The target was a BRCT domain-containing protein from Marinilactibacillus psychrotolerans.

Target sequence: MLKNEKVVFTGRLDSMTRTEAKHLILALKGSVQSSVSKSTTLLVVGKRTIDLFEQDSRPKKIKAAEELNSNGHHIKLINEKDLLTLVVDHLIRITVL

Starting antibody Fv, with heavy (HC) and light (LC) chains each numbered sequentially: VH: QVQLQESGPGLVAPSQSLSITCTVSGFSLTIYDLNWVRQPPGKGLEWLGMISHLGLETYNSALKSRLSISKDNSKSQVFLKMNSLHTDDTARYYCAREDDDDKPYWGQGTTLTVSS VL: DIVLTQSPASLSASVGETVTITCRASGNIDDDLAWYQQKQGKSPQLLVYSASELADGVPSRFSGSGSGTQYSLKINSLQPEDFGSYYCQHSYDLPYTFGGGTKLEIK

In silico complex, binder last:
């Protein structure tokens, strides 16, 4: 399922640490990147604290993904629930084999 | 607006225990991990350990038998305890919010001297 | 544990010169490498993250490069404010580790 997926994380997940999330993606045959690139396929969006003096509140990684998508790339932005759903769907598929 | 401030005893005798408090503001310990780093005089930086936003602790392998990290999310405080102090533990101790998404924030550090 | 070997340990250079500092990892760290600058008596300051991304406010004369196990920090046209110590750090897997540091001094 996650084979050929190249995953970037931004923000914090409620259910796991960043290290646990990285290991989960690797165990499912995906790869993890430290920054958004032309080869990125998934951007997983977690929580973050917003600066009180604000500015553009959107993370740099989200802006980068949107810029690449406007130039013809297809980076899918997903939340933690979407990520966990992908993992569950993969595991269910294994049990039916 | 993000701030980290370390506070500790300054001078401690060998064989005693150390307790250093990191008080944070401008962010939540339920979202961000907190790291401890030390630097002996004239030497490099040494990562000591972290406590995750979920409360999971990880330690420097060489020091783990003497270290303990805990936190109180409601007080915005993280605690570093080190037992069985040696003179080699003399260093500046930092807490840091480290995140590959955001700019890391470091406290000013607090100096610990271990001397008879 | 992943060990970072930083070289050189010290370096003397003149203002206007270009210098390169290297950081070799004992295992693949997939660009999860940061470079810090530390001036005497100050907290470390981030220069580069993700191997090659400049942190906000860092002058463009700094650049990071590398992949896998081999990484470099390049400083073009050294300025007086660039003297100090430099550290690489990985965040690929726990425990995190720092390189041994490079002290950059004015010739």
């Amino acid at each position: 399922m996650l084979k050929n997926e190249k995953v970037v994380f931004t923000g914090r997940l409620d259910s796991m640490t960043r290290t646990e999330a990285k290991h989960l993606i690797l165990a499912l045959k995906g790869s993890v990147q430290s920054s958004v690139s032309k080869s990125t396929t998934l951007l997983v969006v977690g929580k973050r604290t917003i600066d009180l003096f604000e500015q553009d509140s959107r993370p740099k990684k989200i802006k980068a993904a949107e810029e690449l998508n406007s130039n013809g790339h297809h980076i899918k932005l997903i939340n933690e629930k979407d990520l966990l759903t992908l993992v569950v769907d993969h595991l269910i598929r294994i049990t039916v084999l | 607006q993000v701030q980290l401030q370390e506070s500790g005893p300054g001078l401690v005798a060998p064989s005693q225990s150390l307790s250093i408090t990191c008080t944070v503001s401008g962010f939540s310990l339920t979202i961000y991990d907190l790291n401890w780093v030390r630097q002996p005089p004239g030497k490099g930086l040494e990562w000591l350990g972290m406590i995750s936003h979920l409360g999971l602790e990880t330690y420097n392998s060489a020091l783990k038998s003497r270290l303990s990290i805990s936190k109180d999310n409601s007080k915005s405080q993280v605690f570093l305890k080190m037992n069985s102090l040696h003179t080699d533990d003399t260093a500046r101790y930092y807490c840091a919010r480290e995140d590959d998404d955001d700019k890391p924030y470091w406290g000013q550090g607090t100096t610990l001297t271990v001397s008879s | 544990d992943i060990v970072l070997t930083q070289s050189p340990a010290s370096l003397s250079a003149s203002v206007g010169e270009t210098v390169t500092i290297t950081c070799r990892a004992s295992g693949n760290i997939d660009d999860d490498l940061a470079w810090y600058q530390q001036k005497q008596g100050k907290s470390p300051q981030l220069l580069v993250y993700s191997a090659s991304e400049l942190a906000d406010g860092v002058p463009s004369r700094f650049s990071g490069s590398g992949s896998g196990t081999q990484y470099s920090l390049k400083i073009n046209s050294l300025q007086p404010e660039d003297f100090g110590s430099y550290y690489c750090q990985h965040s690929y897997d726990l425990p995190y580790t720092f390189g041994g540091g490079t002290k950059l001094e004015i010739k």

All structures and binding effects described here were predicted by computation, not measured in a laboratory.

## Mutant 1

LC Tyr92→Phe removed a hydroxyl from a CDR-L3 residue whose backbone hydrogen-bonded to target Lys22. Predicted affinity was essentially unchanged, and the baseline stood. Phenylalanine kept the backbone bond, suggesting that the hydroxyl contributed little.

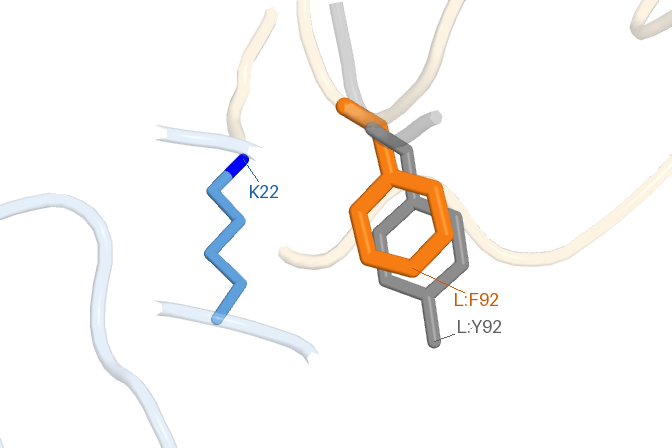
LC Tyr92→Phe beside target Lys22, with the old side chain gray, the new one orange and target residues blue. Dashes in these pictures mark polar contacts in a single prediction; some don't hold up in repeat predictions, and the text doesn't count them.

## Mutant 2

HC Leu56→Phe / LC Ser50→Thr / LC Tyr92→Arg altered residues that grazed target Thr17 and Glu20, grazed Ser34 and Ser35, and bonded to Lys22, respectively. The mutant ranked about level and was not kept. LC Thr50 settled against target Ser34, while LC Arg92 brought a like charge near Lys22; small effects may have cancelled.

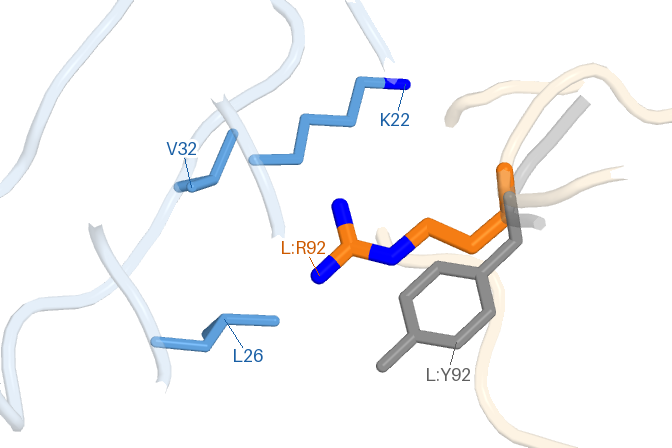
LC Tyr92→Arg with target Lys22, Leu26 and Val32.

## Mutant 3

HC Ile31→Asp put a charge in CDR-H1, where isoleucine had rested against target Arg12. The ranking hardly moved, leaving the baseline in place. Aspartate formed a salt bridge with target Lys47 and hydrogen bonds to Arg12 and Thr49. However, HC Tyr32 lost its bond to the target's Thr49 backbone, possibly offsetting those gains.

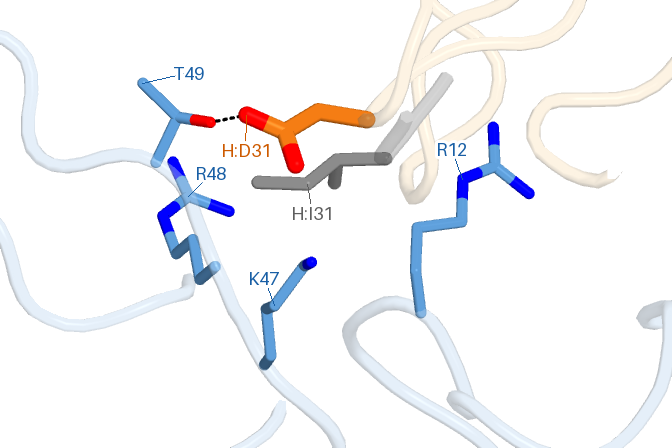
HC Ile31→Asp with target Arg12, Lys47, Arg48 and Thr49.

## Mutant 4

LC Ser91→Phe enlarged a CDR-L3 residue that only brushed target Lys22. Predicted affinity increased, and this became the baseline. LC Phe91 bonded to target Lys22 through its backbone, and HC Glu98 gained a salt bridge with target Arg12. The ring may have acted indirectly, by adjusting how the loops sat.

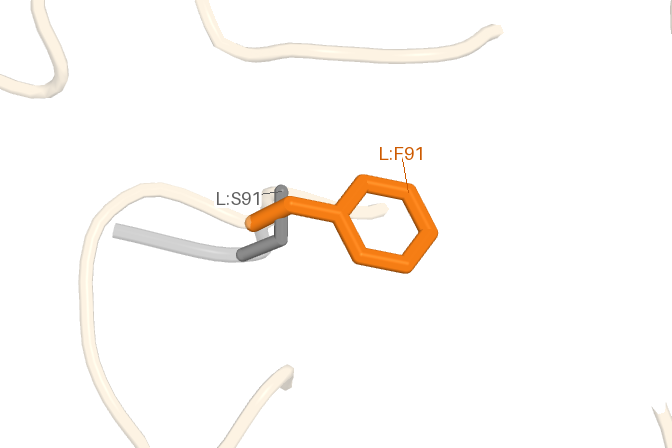
LC Ser91→Phe, with no target residue near enough to be drawn.

## Mutant 5

In HC Asp101→Glu / LC Asp30→Tyr / LC Tyr92→Phe, the first residue had lain against target Pro59, while the others made backbone hydrogen bonds to Ser34 and Lys22. The mutant ranked higher, and all three replacements were carried forward. HC Glu101 now met target Lys61, LC Tyr30 covered target Leu26 and Val32, and LC Phe92 nestled against target Lys22, His23 and Leu26. Burying this partly hydrophobic patch plausibly helped, although the replacements were not separated here.

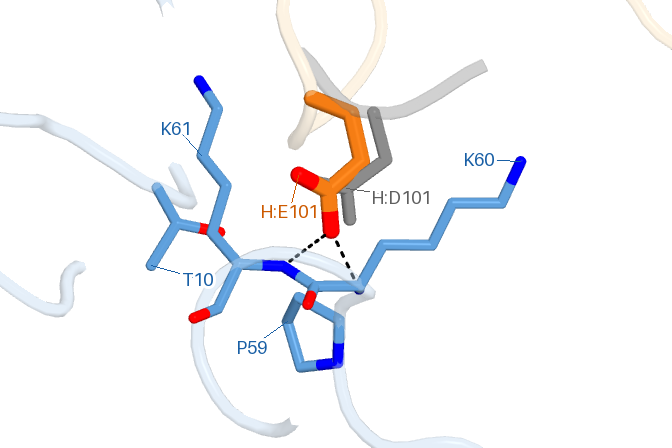
HC Asp101→Glu with target Thr10, Pro59, Lys60 and Lys61.

## Mutant 6

HC His53→Trp / HC Asp102→Trp / LC Phe92→His changed residues that, in order, bonded to the target's Leu13 and Asp14 backbone, formed salt bridges with Arg12, Arg18 and Lys61, and lay along Lys22, His23 and Leu26. Predicted affinity decreased sharply, and the mutant was dropped. No reliable binding pose emerged, so the cause was uncertain. Exchanging a carboxylate for a bulky ring amid positive charges was one suspect.

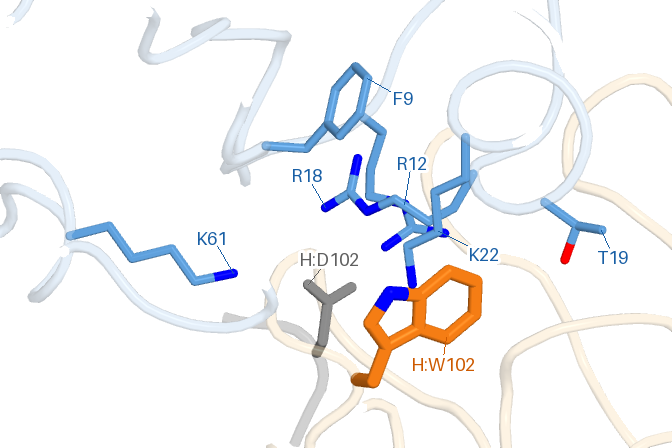
HC Asp102→Trp overlaid on the earlier pose, with target Arg12, Arg18 and Lys61 among the residues drawn.

## Mutant 7

HC Tyr32→Gln / HC Asp33→His / HC Glu101→Tyr replaced a ring touching target Arg12 and bonding to Thr49, an acid paired with Arg12, and an acid against Lys61. This combination ranked far lower and was discarded. HC Gln32 still made hydrogen bonds and HC Tyr101 reached target Pro59, but Arg12 lost its salt bridges to HC positions 33 and 102. Removing acids probably suited this basic surface poorly.

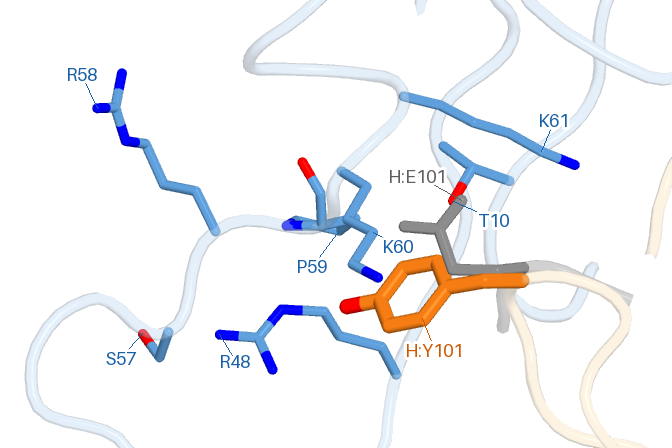
HC Glu101→Tyr near target Arg48, Pro59, Lys60 and Lys61.

## Mutant 8

LC Tyr30→Asp restored the original CDR-L1 residue where tyrosine had covered target Leu26 and Val32 and bonded to Ser34. A large decrease in predicted affinity followed, so tyrosine stayed. Aspartate only skimmed target Val32 and Ser34. This lone replacement showed that LC Tyr30 mattered, probably because a short, charged side chain could not shield the hydrophobic patch.

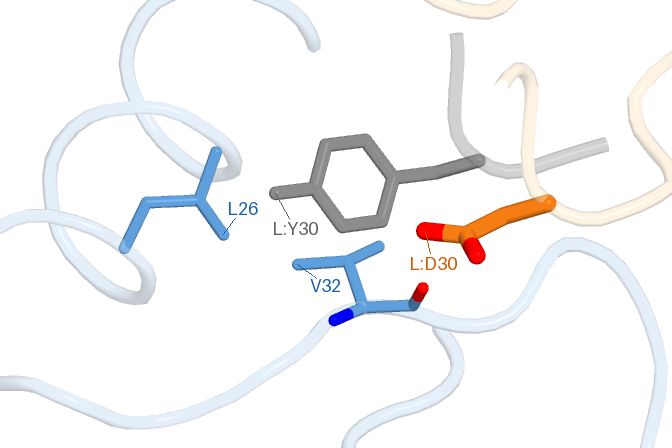
LC Tyr30→Asp with target Leu26 and Val32.

## Mutant 9

HC Asp100→Glu / HC Asp102→Phe / LC Phe91→Tyr involved an acid fitted against target Gly11 and Arg48, the acid bridging Arg12, Arg18 and Lys61, and a ring marginally touching Thr19 and Lys22. The mutant ranked lower and was set aside. HC Glu100 lost the backbone bond to target Gly11, and HC Phe102 made no lasting contact. Those losses probably outweighed the backbone bond from LC Tyr91 to target Lys22.

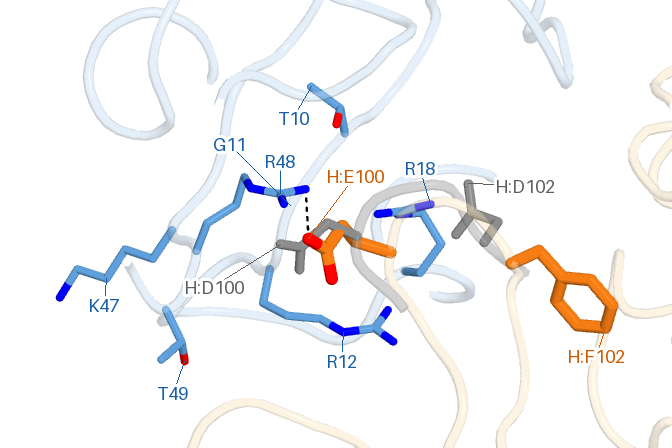
HC Asp100→Glu / HC Asp102→Phe near target Gly11, Arg12, Arg18 and Arg48.

## Mutant 10

Before LC Asp31→Phe / LC Tyr49→His / LC Phe92→Val, the aspartate's backbone bonded to target Ser34, the framework tyrosine grazed Lys60, and the phenylalanine lay along Lys22, His23 and Leu26. Predicted affinity decreased steeply, and the baseline held. The complex could not be modelled with confidence, so contacts offered no explanation.

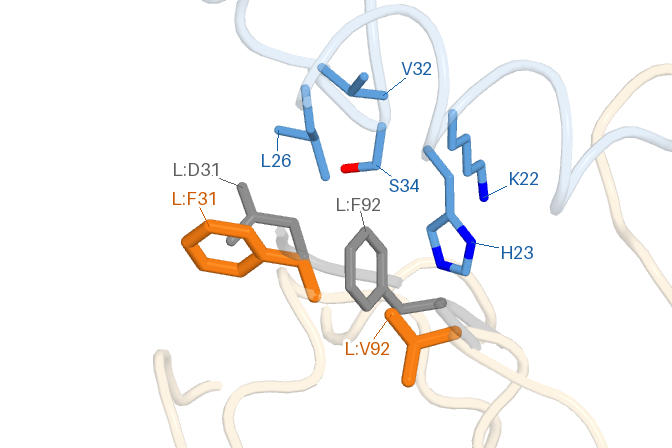
LC Phe92→Val / LC Asp31→Phe with target Lys22, His23, Leu26, Val32 and Ser34.

## Mutant 11

HC Asp100→Asn / LC Tyr30→Ser / LC Asp93→Leu altered the contacts with target Gly11 and Arg48, the cover over Leu26 and Val32, and a hydrogen bond to His23, respectively. It ranked lower and was not retained. HC Asn100 and LC Ser30 made only glancing contacts, while LC Leu93 touched target Lys22 and His23 without that bond. Losing the ring at LC position 30 likely contributed, as in mutant 8.

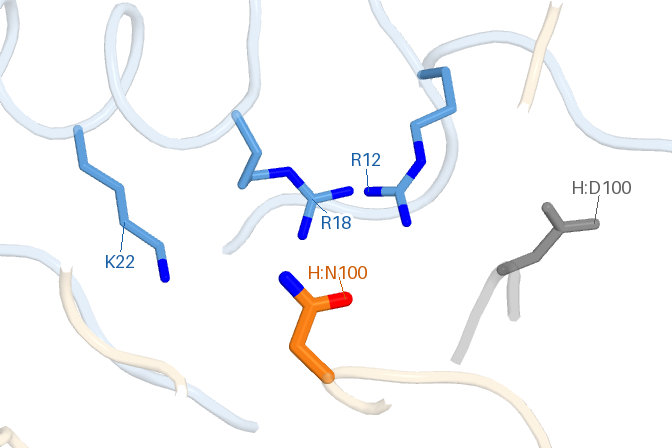
HC Asp100→Asn, with the old binder overlaid on the new pose, near target Arg12, Arg18 and Lys22.

## Mutant 12

HC Asp33→Glu / HC His53→Asn / LC Asp93→Glu lengthened the acids that bound target Arg12 and His23, and replaced the histidine bonded to the Leu13 and Asp14 backbone. Predicted affinity decreased, so none was kept. LC Glu93 preserved its contacts, but HC Glu33 left target Arg12 for Thr17, and HC Asn53 lost the backbone bonds. Side-chain reach appeared to matter even with charge conserved.

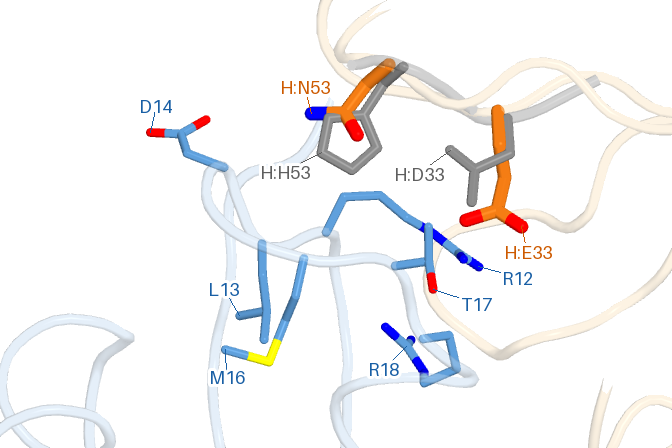
HC His53→Asn / HC Asp33→Glu near target Arg12, Leu13, Asp14 and Thr17.

## Mutant 13

HC Phe27→Met / HC His53→Asn / HC Glu98→Arg changed the same histidine, plus residues lightly touching target Thr49 and Arg12. The mutant ranked much lower and was abandoned. HC Met27 had no stable contact, and HC Asn53 again missed the target backbone. HC Arg98 made a backbone bond to target Arg12 but sat near Lys22, so repulsion may have added to the cost.

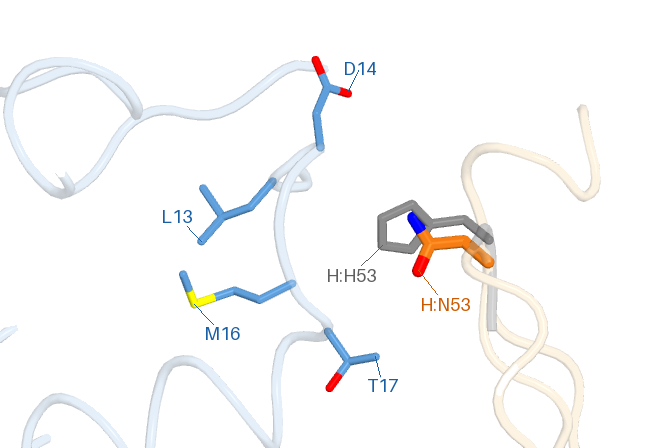
HC His53→Asn with target Leu13, Asp14, Met16 and Thr17.

## Mutant 14

HC Glu101→Asp / LC Asp32→Tyr / LC Phe91→Leu replaced an acid against target Lys61, an acid salt-bridged to Lys22, and the ring grazing Thr19 and Lys22. Predicted affinity increased, making this the baseline. HC Asp101 bonded to target Thr10 and the Lys60 backbone while touching Pro59 and Lys61. LC Tyr32 spread over target Lys22, Gln33 and Ser34 and bonded to the Gln33 backbone, and LC Leu91 made a backbone bond to Lys22. Together, these contacts apparently outweighed the lost salt bridge.

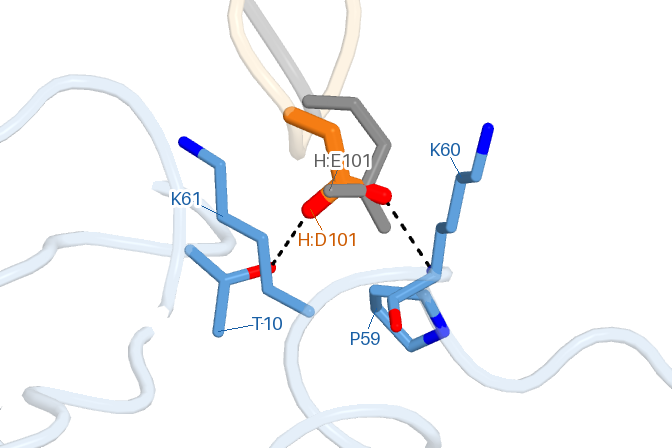
HC Glu101→Asp with target Thr10, Pro59, Lys60 and Lys61.

## Mutant 15

LC Tyr32→Thr / LC Glu53→Tyr / LC Phe92→Glu exchanged the ring spanning target Lys22, Gln33 and Ser34, an acid brushing Ser35, and the ring against Lys22 and Leu26. The result ranked far lower and was not adopted. LC Tyr53 leaned on target Ser35, but LC Thr32 and LC Glu92 scarcely reached the surface. The new peripheral contact probably could not compensate for both lost rings.

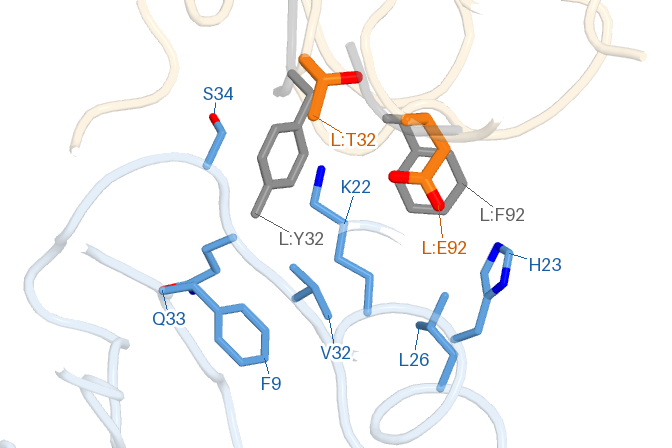
LC Tyr32→Thr / LC Phe92→Glu near target Lys22, Leu26, Gln33 and Ser34.

## Mutant 16

HC Asp102→Gly / LC Tyr32→Asp / LC Tyr96→Arg affected the salt bridges to target Arg12, Arg18 and Lys61, the ring over Lys22, Gln33 and Ser34, and a hydrogen bond to Thr19. Predicted affinity decreased greatly, and the baseline remained. LC Arg96 kept its bond and LC Asp32 paired again with target Lys22, but HC Gly102 merely grazed Arg18. Losing both the central acid and the ring was the likely cause.

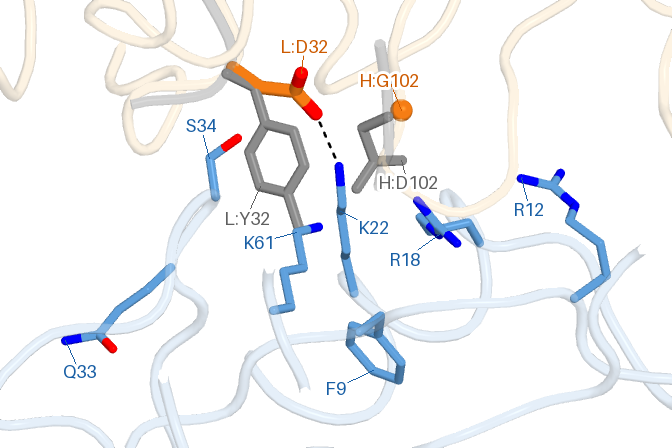
LC Tyr32→Asp / HC Asp102→Gly near target Arg12, Arg18, Lys22, Gln33 and Lys61.

## The final design

Mutant 14 was best overall, ranking far higher than the start with a confidently predicted interface. Its net replacements were LC Asp30→Tyr / LC Asp32→Tyr / LC Ser91→Leu / LC Tyr92→Phe.

Final sequence: VH: QVQLQESGPGLVAPSQSLSITCTVSGFSLTIYDLNWVRQPPGKGLEWLGMISHLGLETYNSALKSRLSISKDNSKSQVFLKMNSLHTDDTARYYCAREDDDDKPYWGQGTTLTVSS VL: DIVLTQSPASLSASVGETVTITCRASGNIYDYLAWYQQKQGKSPQLLVYSASELADGVPSRFSGSGSGTQYSLKINSLQPEDFGSYYCQHLFDLPYTFGGGTKLEIK

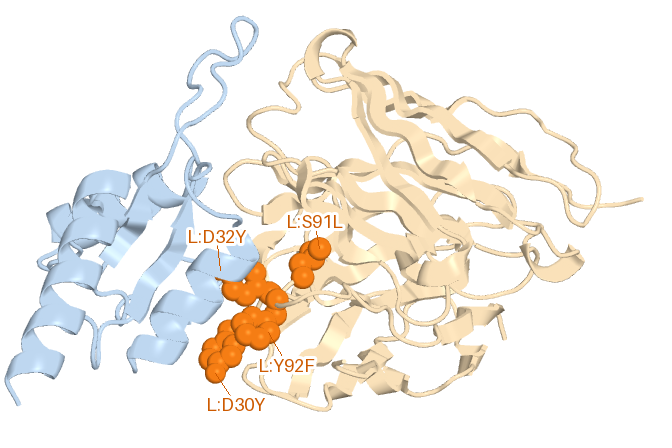
The final complex, with the target pale blue, the binder pale orange and side chains differing from the start as orange spheres.

The predictions favored short acids in CDR-H3: HC Asp102 among target Arg12, Arg18 and Lys61, with HC Asp100 and HC Asp101 fitted around target Thr10, Gly11 and Pro59. Alongside them, HC Tyr32 and HC His53 bonded to the target backbone at Thr49 and Leu13.

On the light chain, they favored aromatics: LC Tyr30 over target Leu26 and Val32, LC Tyr32 along target Lys22, Gln33 and Ser34, and LC Phe92 against target Lys22 and Leu26. LC position 91 accommodated a larger hydrophobic residue, phenylalanine or leucine.

Only the gains from LC Tyr30 and LC Phe91 were isolated, so the other preferences remained inferences. The predictions argued against removing the CDR-H3 acids, replacing HC His53, adding positive charge beside the basic surface, or exchanging the light-chain rings for small or acidic side chains.